User: The target is a hydroxymyristoyl-ACP dehydratase from Bacteroidia, and the binder is an 87-residue minibinder.

Target sequence: MKQPLYEGESIKKLIPQRMPIMMVDTFYDATPEEGHTGLTVAEDNFFCREGHFIEPGLIEHIAQSASAFAGYNAIAEGKETPIGFIGEVKNFKMNFLPKAGDRILTEIKIQSVVMNITLLTAEAKVDGNVAASCTMKIFIKE

Starting binder: MDENYDTIMALIRGDEVTLYVMKPKKKKLKETIITVEEFEKLLEKLGENNEEVAELRSRGLKKTRDKLKVIRFVVDEDGKVKAIYIF

Here is the predicted structure of the unmutated complex.
């Protein structure tokens, strides 16, 4: 599947953030257990400093990617958008900072679901190289 | 309604905290580096008027010498903490 499921204005259906801090521009190739996001880092991106997409920007991208995947799954199941996204992060690792002009491609995978806790992994790549990765626990309020 | 509130993001590694203060409407992003001890004092003051911060403080900031912990505070226009997300 090469066409995005959500892009441009339609990303607003998945996440509440807006410009200048909207850090996901595409959502694609999704199943109930796996989602993919993209972001092309503009030179004037809010988190660009001296040609690099700095740590808080990459963290926002990953957080917003997880939120987009949760939003996609809620819509697909006919459920209300989750209230309160509470994550516990383990093994958060940043290997390098993307540069302006880079295309970040991020994969979000469900590892397990136990009761109201979902364990996810996230892996953000630039040109096939992992810029950042982590494991997240998401608590869904009902 | 679009909600681009100010945000404080605390990146905690060992005994060091990097604070990013993000003010999207003013296009400002500031970085400050403090100790975990200084960060806990900041939380103590914030917790005097905010139950979510007081709860976070009561759980403690355990030493995670090899792990990054990220805490994100959403702040309204009056400077009050509206929400806390732990990554």
């Amino acid at each position: 599947m090469k066409q995005p499921l959500y892009e441009g204005e339609s990303i607003k259906k998945l996440i509440p953030q807006r410009m200048p801090i909207m850090m996901v521009d595409t959502f694609y190739d999704a199943t109930p257990e796996e989602g993919h996001t993209g972001l092309t880092v503009a030179e004037d991106n809010f988190f660009c400093r001296e040609g690099h997409f700095i740590e808080p920007g990459l963290i926002e991208h990953i957080a917003q990617s997880a939120s987009a995947f949760a939003g996609y799954n809620a819509i697909a199941e006919g459920k209300e958008t989750p209230i309160g996204f509470i994550g516990e992060v383990k093994n958060f690792k940043m290997n390098f900072l993307p540069k302006a002009g880079d295309r970040i491609l991020t994969e979000i995978k469900i590892q397990s679901v136990v009761m109201n806790i979902t364990l996810l992994t996230a892996e953000a790549k630039v040109d096939g190289n992992v810029a950042a990765s982590c494991t997240m626990k998401i608590f869904i309020k009902e | 309604m679009d909600e681009n509130y100010d945000t404080i993001m605390a990146l905690i590694r060992g005994d060091e905290v990097t604070l990013y203060v993000m003010k999207p409407k003013k296009k400002k992003l500031k970085e400050t580096i403090i100790t975990v001890e200084e960060f806990e004092k900041l939380l103590e003051k914030l917790g005097e008027n905010n139950e979510e911060v007081a709860e976070l403080r009561s759980r403690g900031l355990k030493k995670t010498r090899d792990k990054l912990k990220v805490i994100r505070f959403v702040v309204d226009e009056d400077g009050k903490v509206k929400a806390i997300y732990i990554f």

What does the site look like?

Advisor: The target offers hydrophobic loop residues P20, I21, F46 and F47, a helical stretch carrying E55, P56, I59 and E60, and a strand running from I86 to V89. The structures and outcomes here all come from computation, with no affinity measured.

User: The starting binder is our working design. What happens in a trial of E3->D, R72->Y and F87->R?

Advisor: The set is predicted to be tolerated. Binder D3, like E3, only grazes target P16, and Y72 replaces a salt bridge to target E60 with a hydrogen bond and packing. The binder shifts, and its R87 lacks the hold F87 has on target I59, A63 and V89.

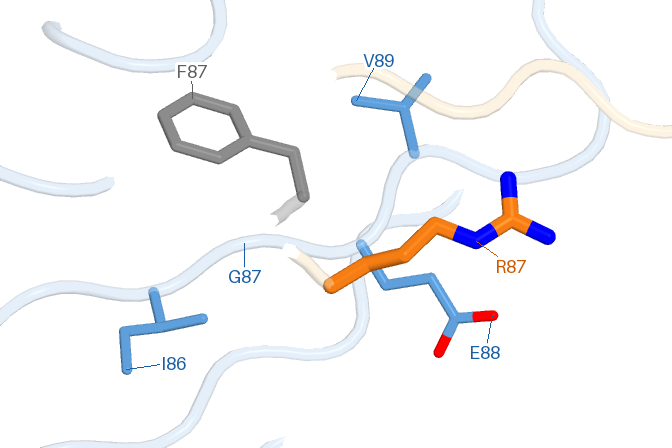
F87->R near target I86 to V89, with the old binder overlaid on the new pose, the old side chain gray, the new orange and target residues blue. The close-ups each come from a single predicted structure, whose polar contacts are dashed; the discussion ignores those that don't recur across predictions.

User: What about E3->T, M22->K and F87->M?

Advisor: This scores below the working design. No reliable binding arrangement emerges, so the new contacts are unknown. Binder M22 normally lies against target F46 and F47, where a charged lysine may fit poorly.

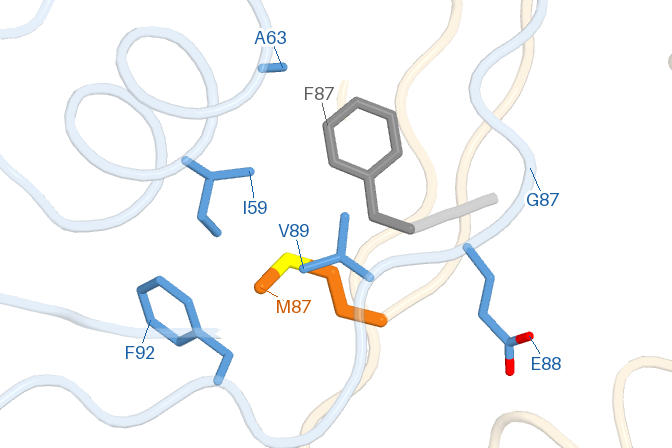
F87->M with target I59, A63, V89 and F92.

User: And K23->R, R72->E and Y85->F?

Advisor: The modelled interaction is about unchanged. Binder R23 makes no lasting contact, and E72 puts a negative charge beside target E60. Binder F85 keeps the contact with target F85 and adds A63, which may compensate as the binder repositions.

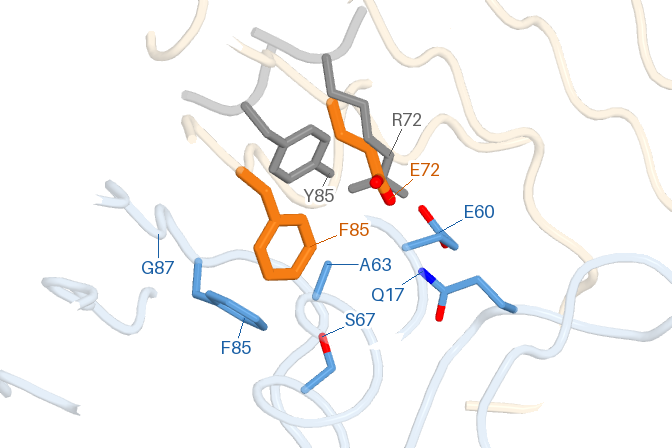
Y85->F and R72->E with target E60, A63 and F85.

User: How do R13->I, Y20->Q and M22->S fare?

Advisor: They are predicted to be severely damaging. The binder cannot be placed with confidence. It gives up R13's positive charge beside target E55, Y20's ring against target P56 and M22's hydrophobic bulk, and any of these could matter.

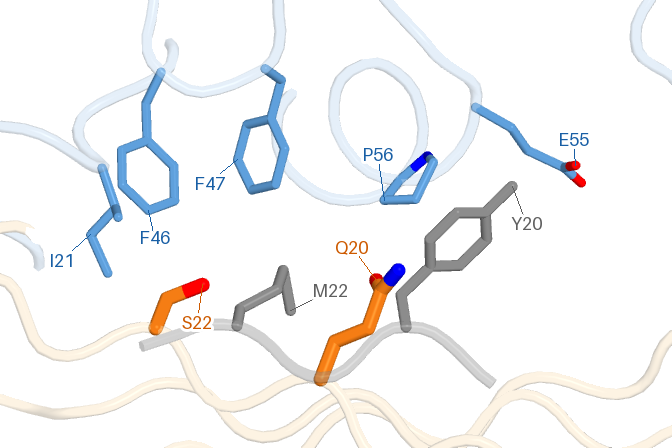
M22->S and Y20->Q with target F46, F47 and P56.

User: Suppose we try L11->F, Y20->I and K23->I.

Advisor: The modelled interaction gets weaker. Binder F11 touches target P56 and I59 rather than E55 and I59, I20 scarcely reaches P56, and I23 has no stable partner. The binder moves, and its N4 loses contact with target R18 and I21.

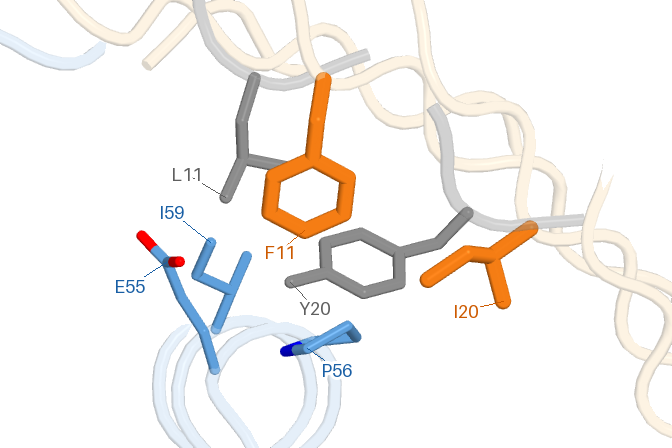
L11->F and Y20->I with target E55, P56 and I59.

User: What do P24->K, K67->R and F87->Y do?

Advisor: Together they score below the working design. Binder R67 gains a salt bridge to target E88, though near the like-charged K90, and Y87 hydrogen-bonds to target E60. But binder K24 loses proline's fit against target P20 and I21, and N4's hydrogen bonds to the target R18 and M19 backbone vanish as the binder shifts.

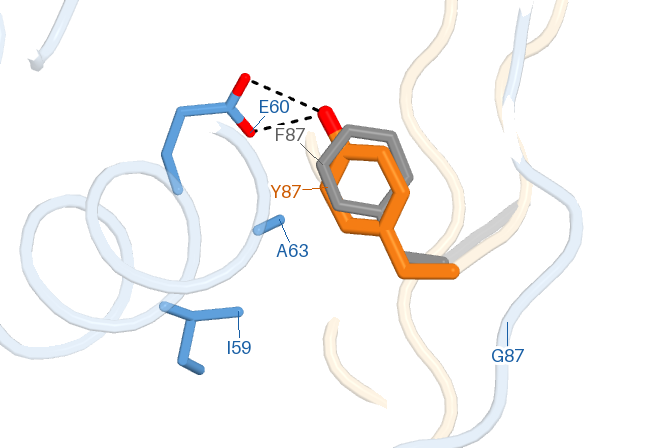
F87->Y with target I59, E60 and A63, the old binder overlaid on the new pose.

User: And R72->K alone?

Advisor: The modelled interaction gets stronger. Binder K72 keeps the salt bridge to target E60, while binder E3 gains a backbone hydrogen bond with target P16. Lysine's smaller charged tip may fit better, though the contacts do not settle why. This becomes the working design.

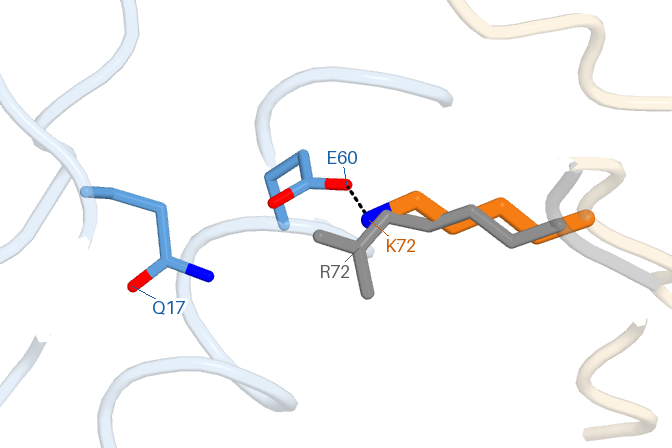
R72->K with target Q17 and E60.

User: What follows from K23->E, K63->V and F87->Q?

Advisor: The combination is predicted to be damaging. Binder positions 23 and 63 have little or no contact before or after. Binder Q87 only brushes the target strand, giving up phenylalanine's packing with I59, A63 and V89, and E3's bond to target P16 disappears.

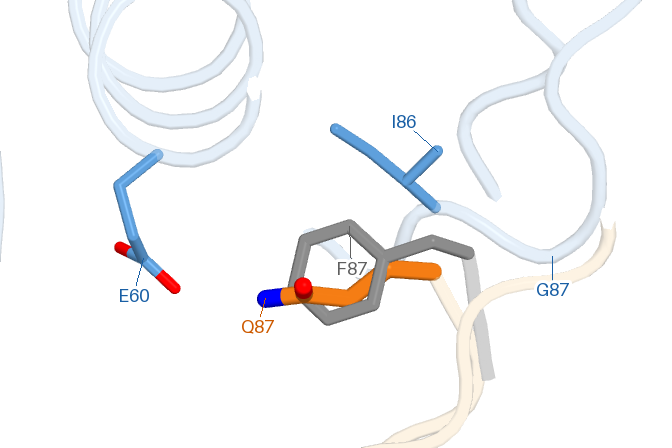
F87->Q with target E60, I86 and G87, the old binder overlaid on the new pose.

User: How about I84->L?

Advisor: It scores level with the working design. Neither side chain engages the target. Binder E3 again loses target P16, which suggests that contact is dispensable.

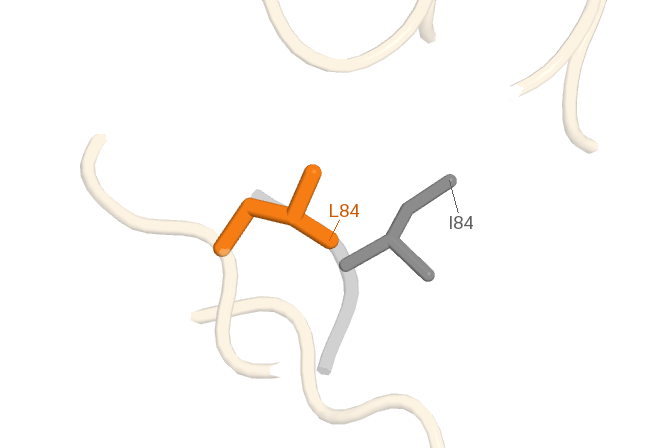
I84->L, with no target residue near enough to draw.

User: And K28->F?

Advisor: This substitution is predicted to be tolerated. Both side chains only skim target F46, so the ring adds no real packing.

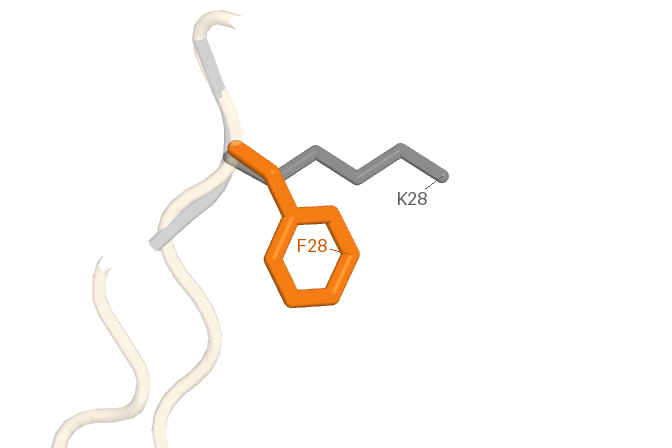
K28->F, with no target residue near enough to draw.

User: What happens with L11->M, R13->M and F87->A?

Advisor: The modelled interaction gets much weaker. Binder M11 keeps leucine's contacts, but uncharged M13 forfeits the salt bridge to target E55. Binder A87 touches target E88 and V89 but no longer I59 or A63. Either loss may contribute.

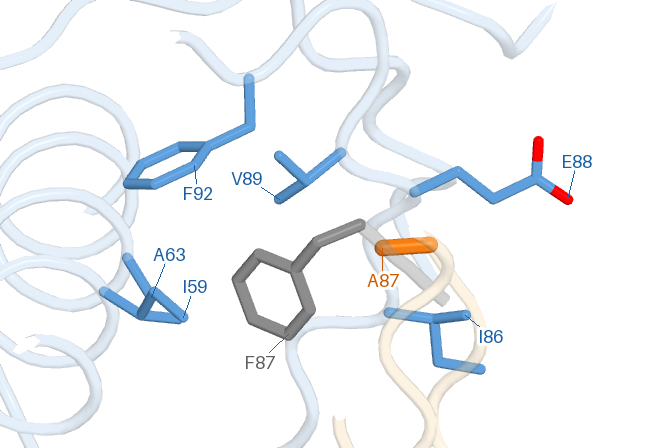
F87->A with target I59, A63, E88 and V89.

User: What about M9->F, L11->M and M22->Q?

Advisor: They score far below the working design. No dependable placement is found. A rigid ring may crowd binder M9's place against target P56 and I59, and Q22 again offers a polar group to target F46 and F47.

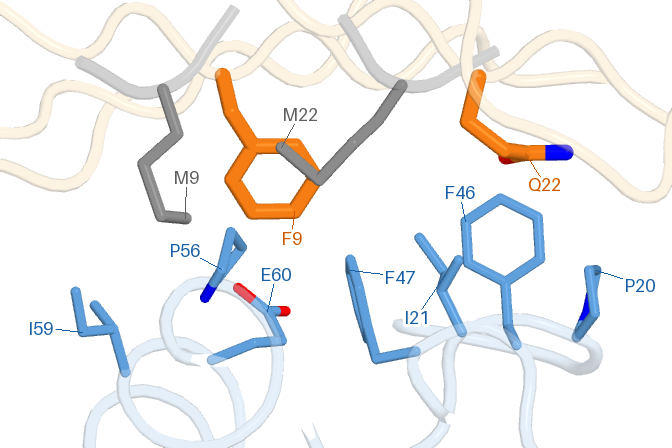
M9->F and M22->Q with target F46, F47, P56 and I59.

User: And K67->T, V70->I and K72->R?

Advisor: This trial is predicted to be highly damaging. Binder T67 loses the hydrogen bond K67 makes to target N91 in the working design, and the binder's N-terminal loop loses target P16 and I21. Yet binder I70 still meets target I59 and R72 still pairs with target E60, so the contacts only partly explain the drop.

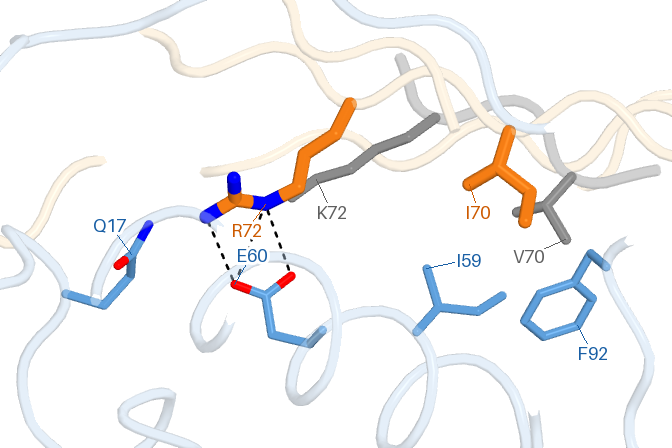
K72->R and V70->I with target I59, E60 and F92.

User: What does L29->V do by itself?

Advisor: It weakens the modelled interaction. Binder L29 reaches target F46, F47 and R49, whereas V29 meets P20 and F46 in a shifted complex. The shorter, branched valine probably cannot span the aromatic pair.

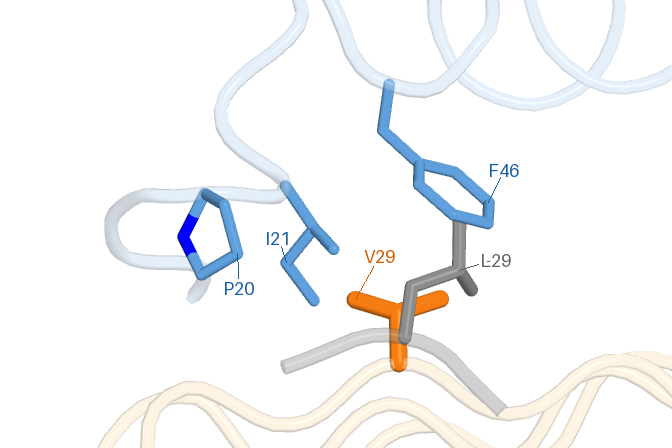
L29->V with target P20, I21 and F46, the old binder overlaid on the new pose.

User: How do M22->L, Y85->V and F87->Q fare?

Advisor: The modelled interaction gets much stronger. Binder L22 stays against target F46 and F47, V85 gives up tyrosine's contact with target F85, and Q87 makes a backbone hydrogen bond with target G87. Binder V70 and I86 gain packing with target V89. Smaller side chains may let the strands settle together, but F87->Q also appears in an earlier, lower-scoring set, and no substitution earns the credit alone. All three enter the working design.

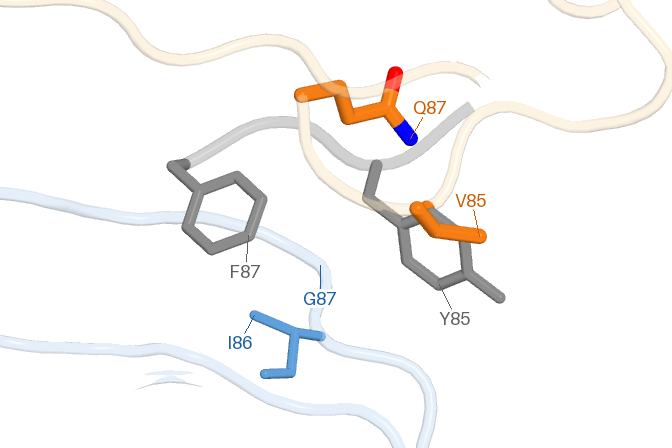
F87->Q and Y85->V with target I86 and G87, the old binder overlaid on the new pose.

User: What about M1->F, K63->V and K82->V?

Advisor: These score far below the working design. Neither binder valine engages the target, just as with the lysines. Binder F1 gains target I21, but the binder shifts and its N4 and P24 lose that residue, so the ring may displace more useful contacts.

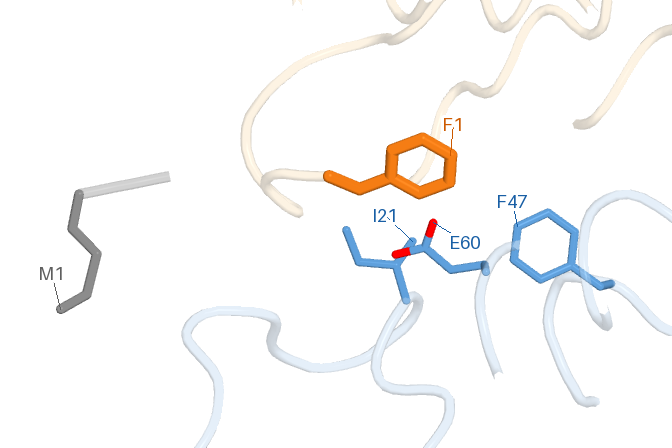
M1->F with target I21, F47 and E60, the old binder overlaid on the new pose.

User: And L56->M, I84->L and I86->P?

Advisor: The set is predicted to be very damaging. Binder positions 56 and 84 remain out of contact. Binder P86 loses isoleucine's packing with target I86 and V89, and Q87's bond to target G87 goes, despite new contacts from binder K67 and L68. Proline, rigid and lacking a backbone NH, plausibly disrupts the strand edge.

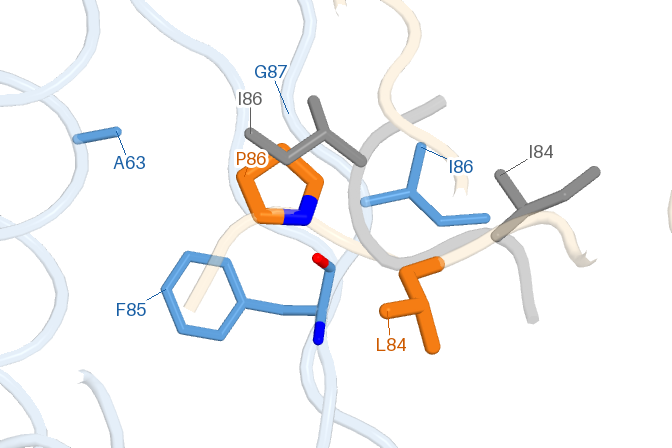
I86->P and I84->L with target F85, I86 and G87, the old binder overlaid on the new pose.

User: Which design is best overall?

Advisor: The one carrying M22->L, R72->K, Y85->V and F87->Q, which scores far above the start and has a confidently predicted interface.

Final binder: MDENYDTIMALIRGDEVTLYVLKPKKKKLKETIITVEEFEKLLEKLGENNEEVAELRSRGLKKTRDKLKVIKFVVDEDGKVKAIVIQ

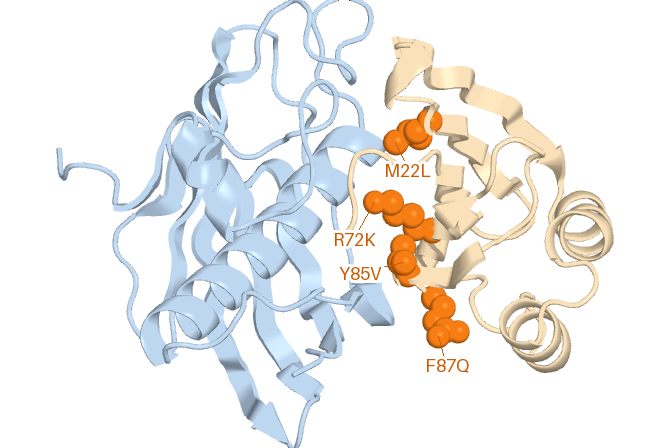
The final complex, with the target pale blue, the binder pale orange and the changed side chains as orange spheres.

User: So what does this target want from a binder?

Advisor: The predictions favor hydrophobic side chains across its nonpolar surfaces: binder L22 and L29 against target F46 and F47, binder P24 against target P20 and I21, and binder M9, L11, Y20 and V70 around target P56 and I59. Positive charges at binder R13 and K72 complement target E55 and E60, while binder N4 hydrogen-bonds to the target R18 and M19 backbone. Along the target strand, the favored arrangement has a small binder V85, I86 against target V89, and Q87's backbone paired with target G87.

The predictions argue against shortening binder L29. More tentatively, because these substitutions come in groups, they disfavor polar or charged residues at binder position 22, loss of the charge at 13, and proline at 86.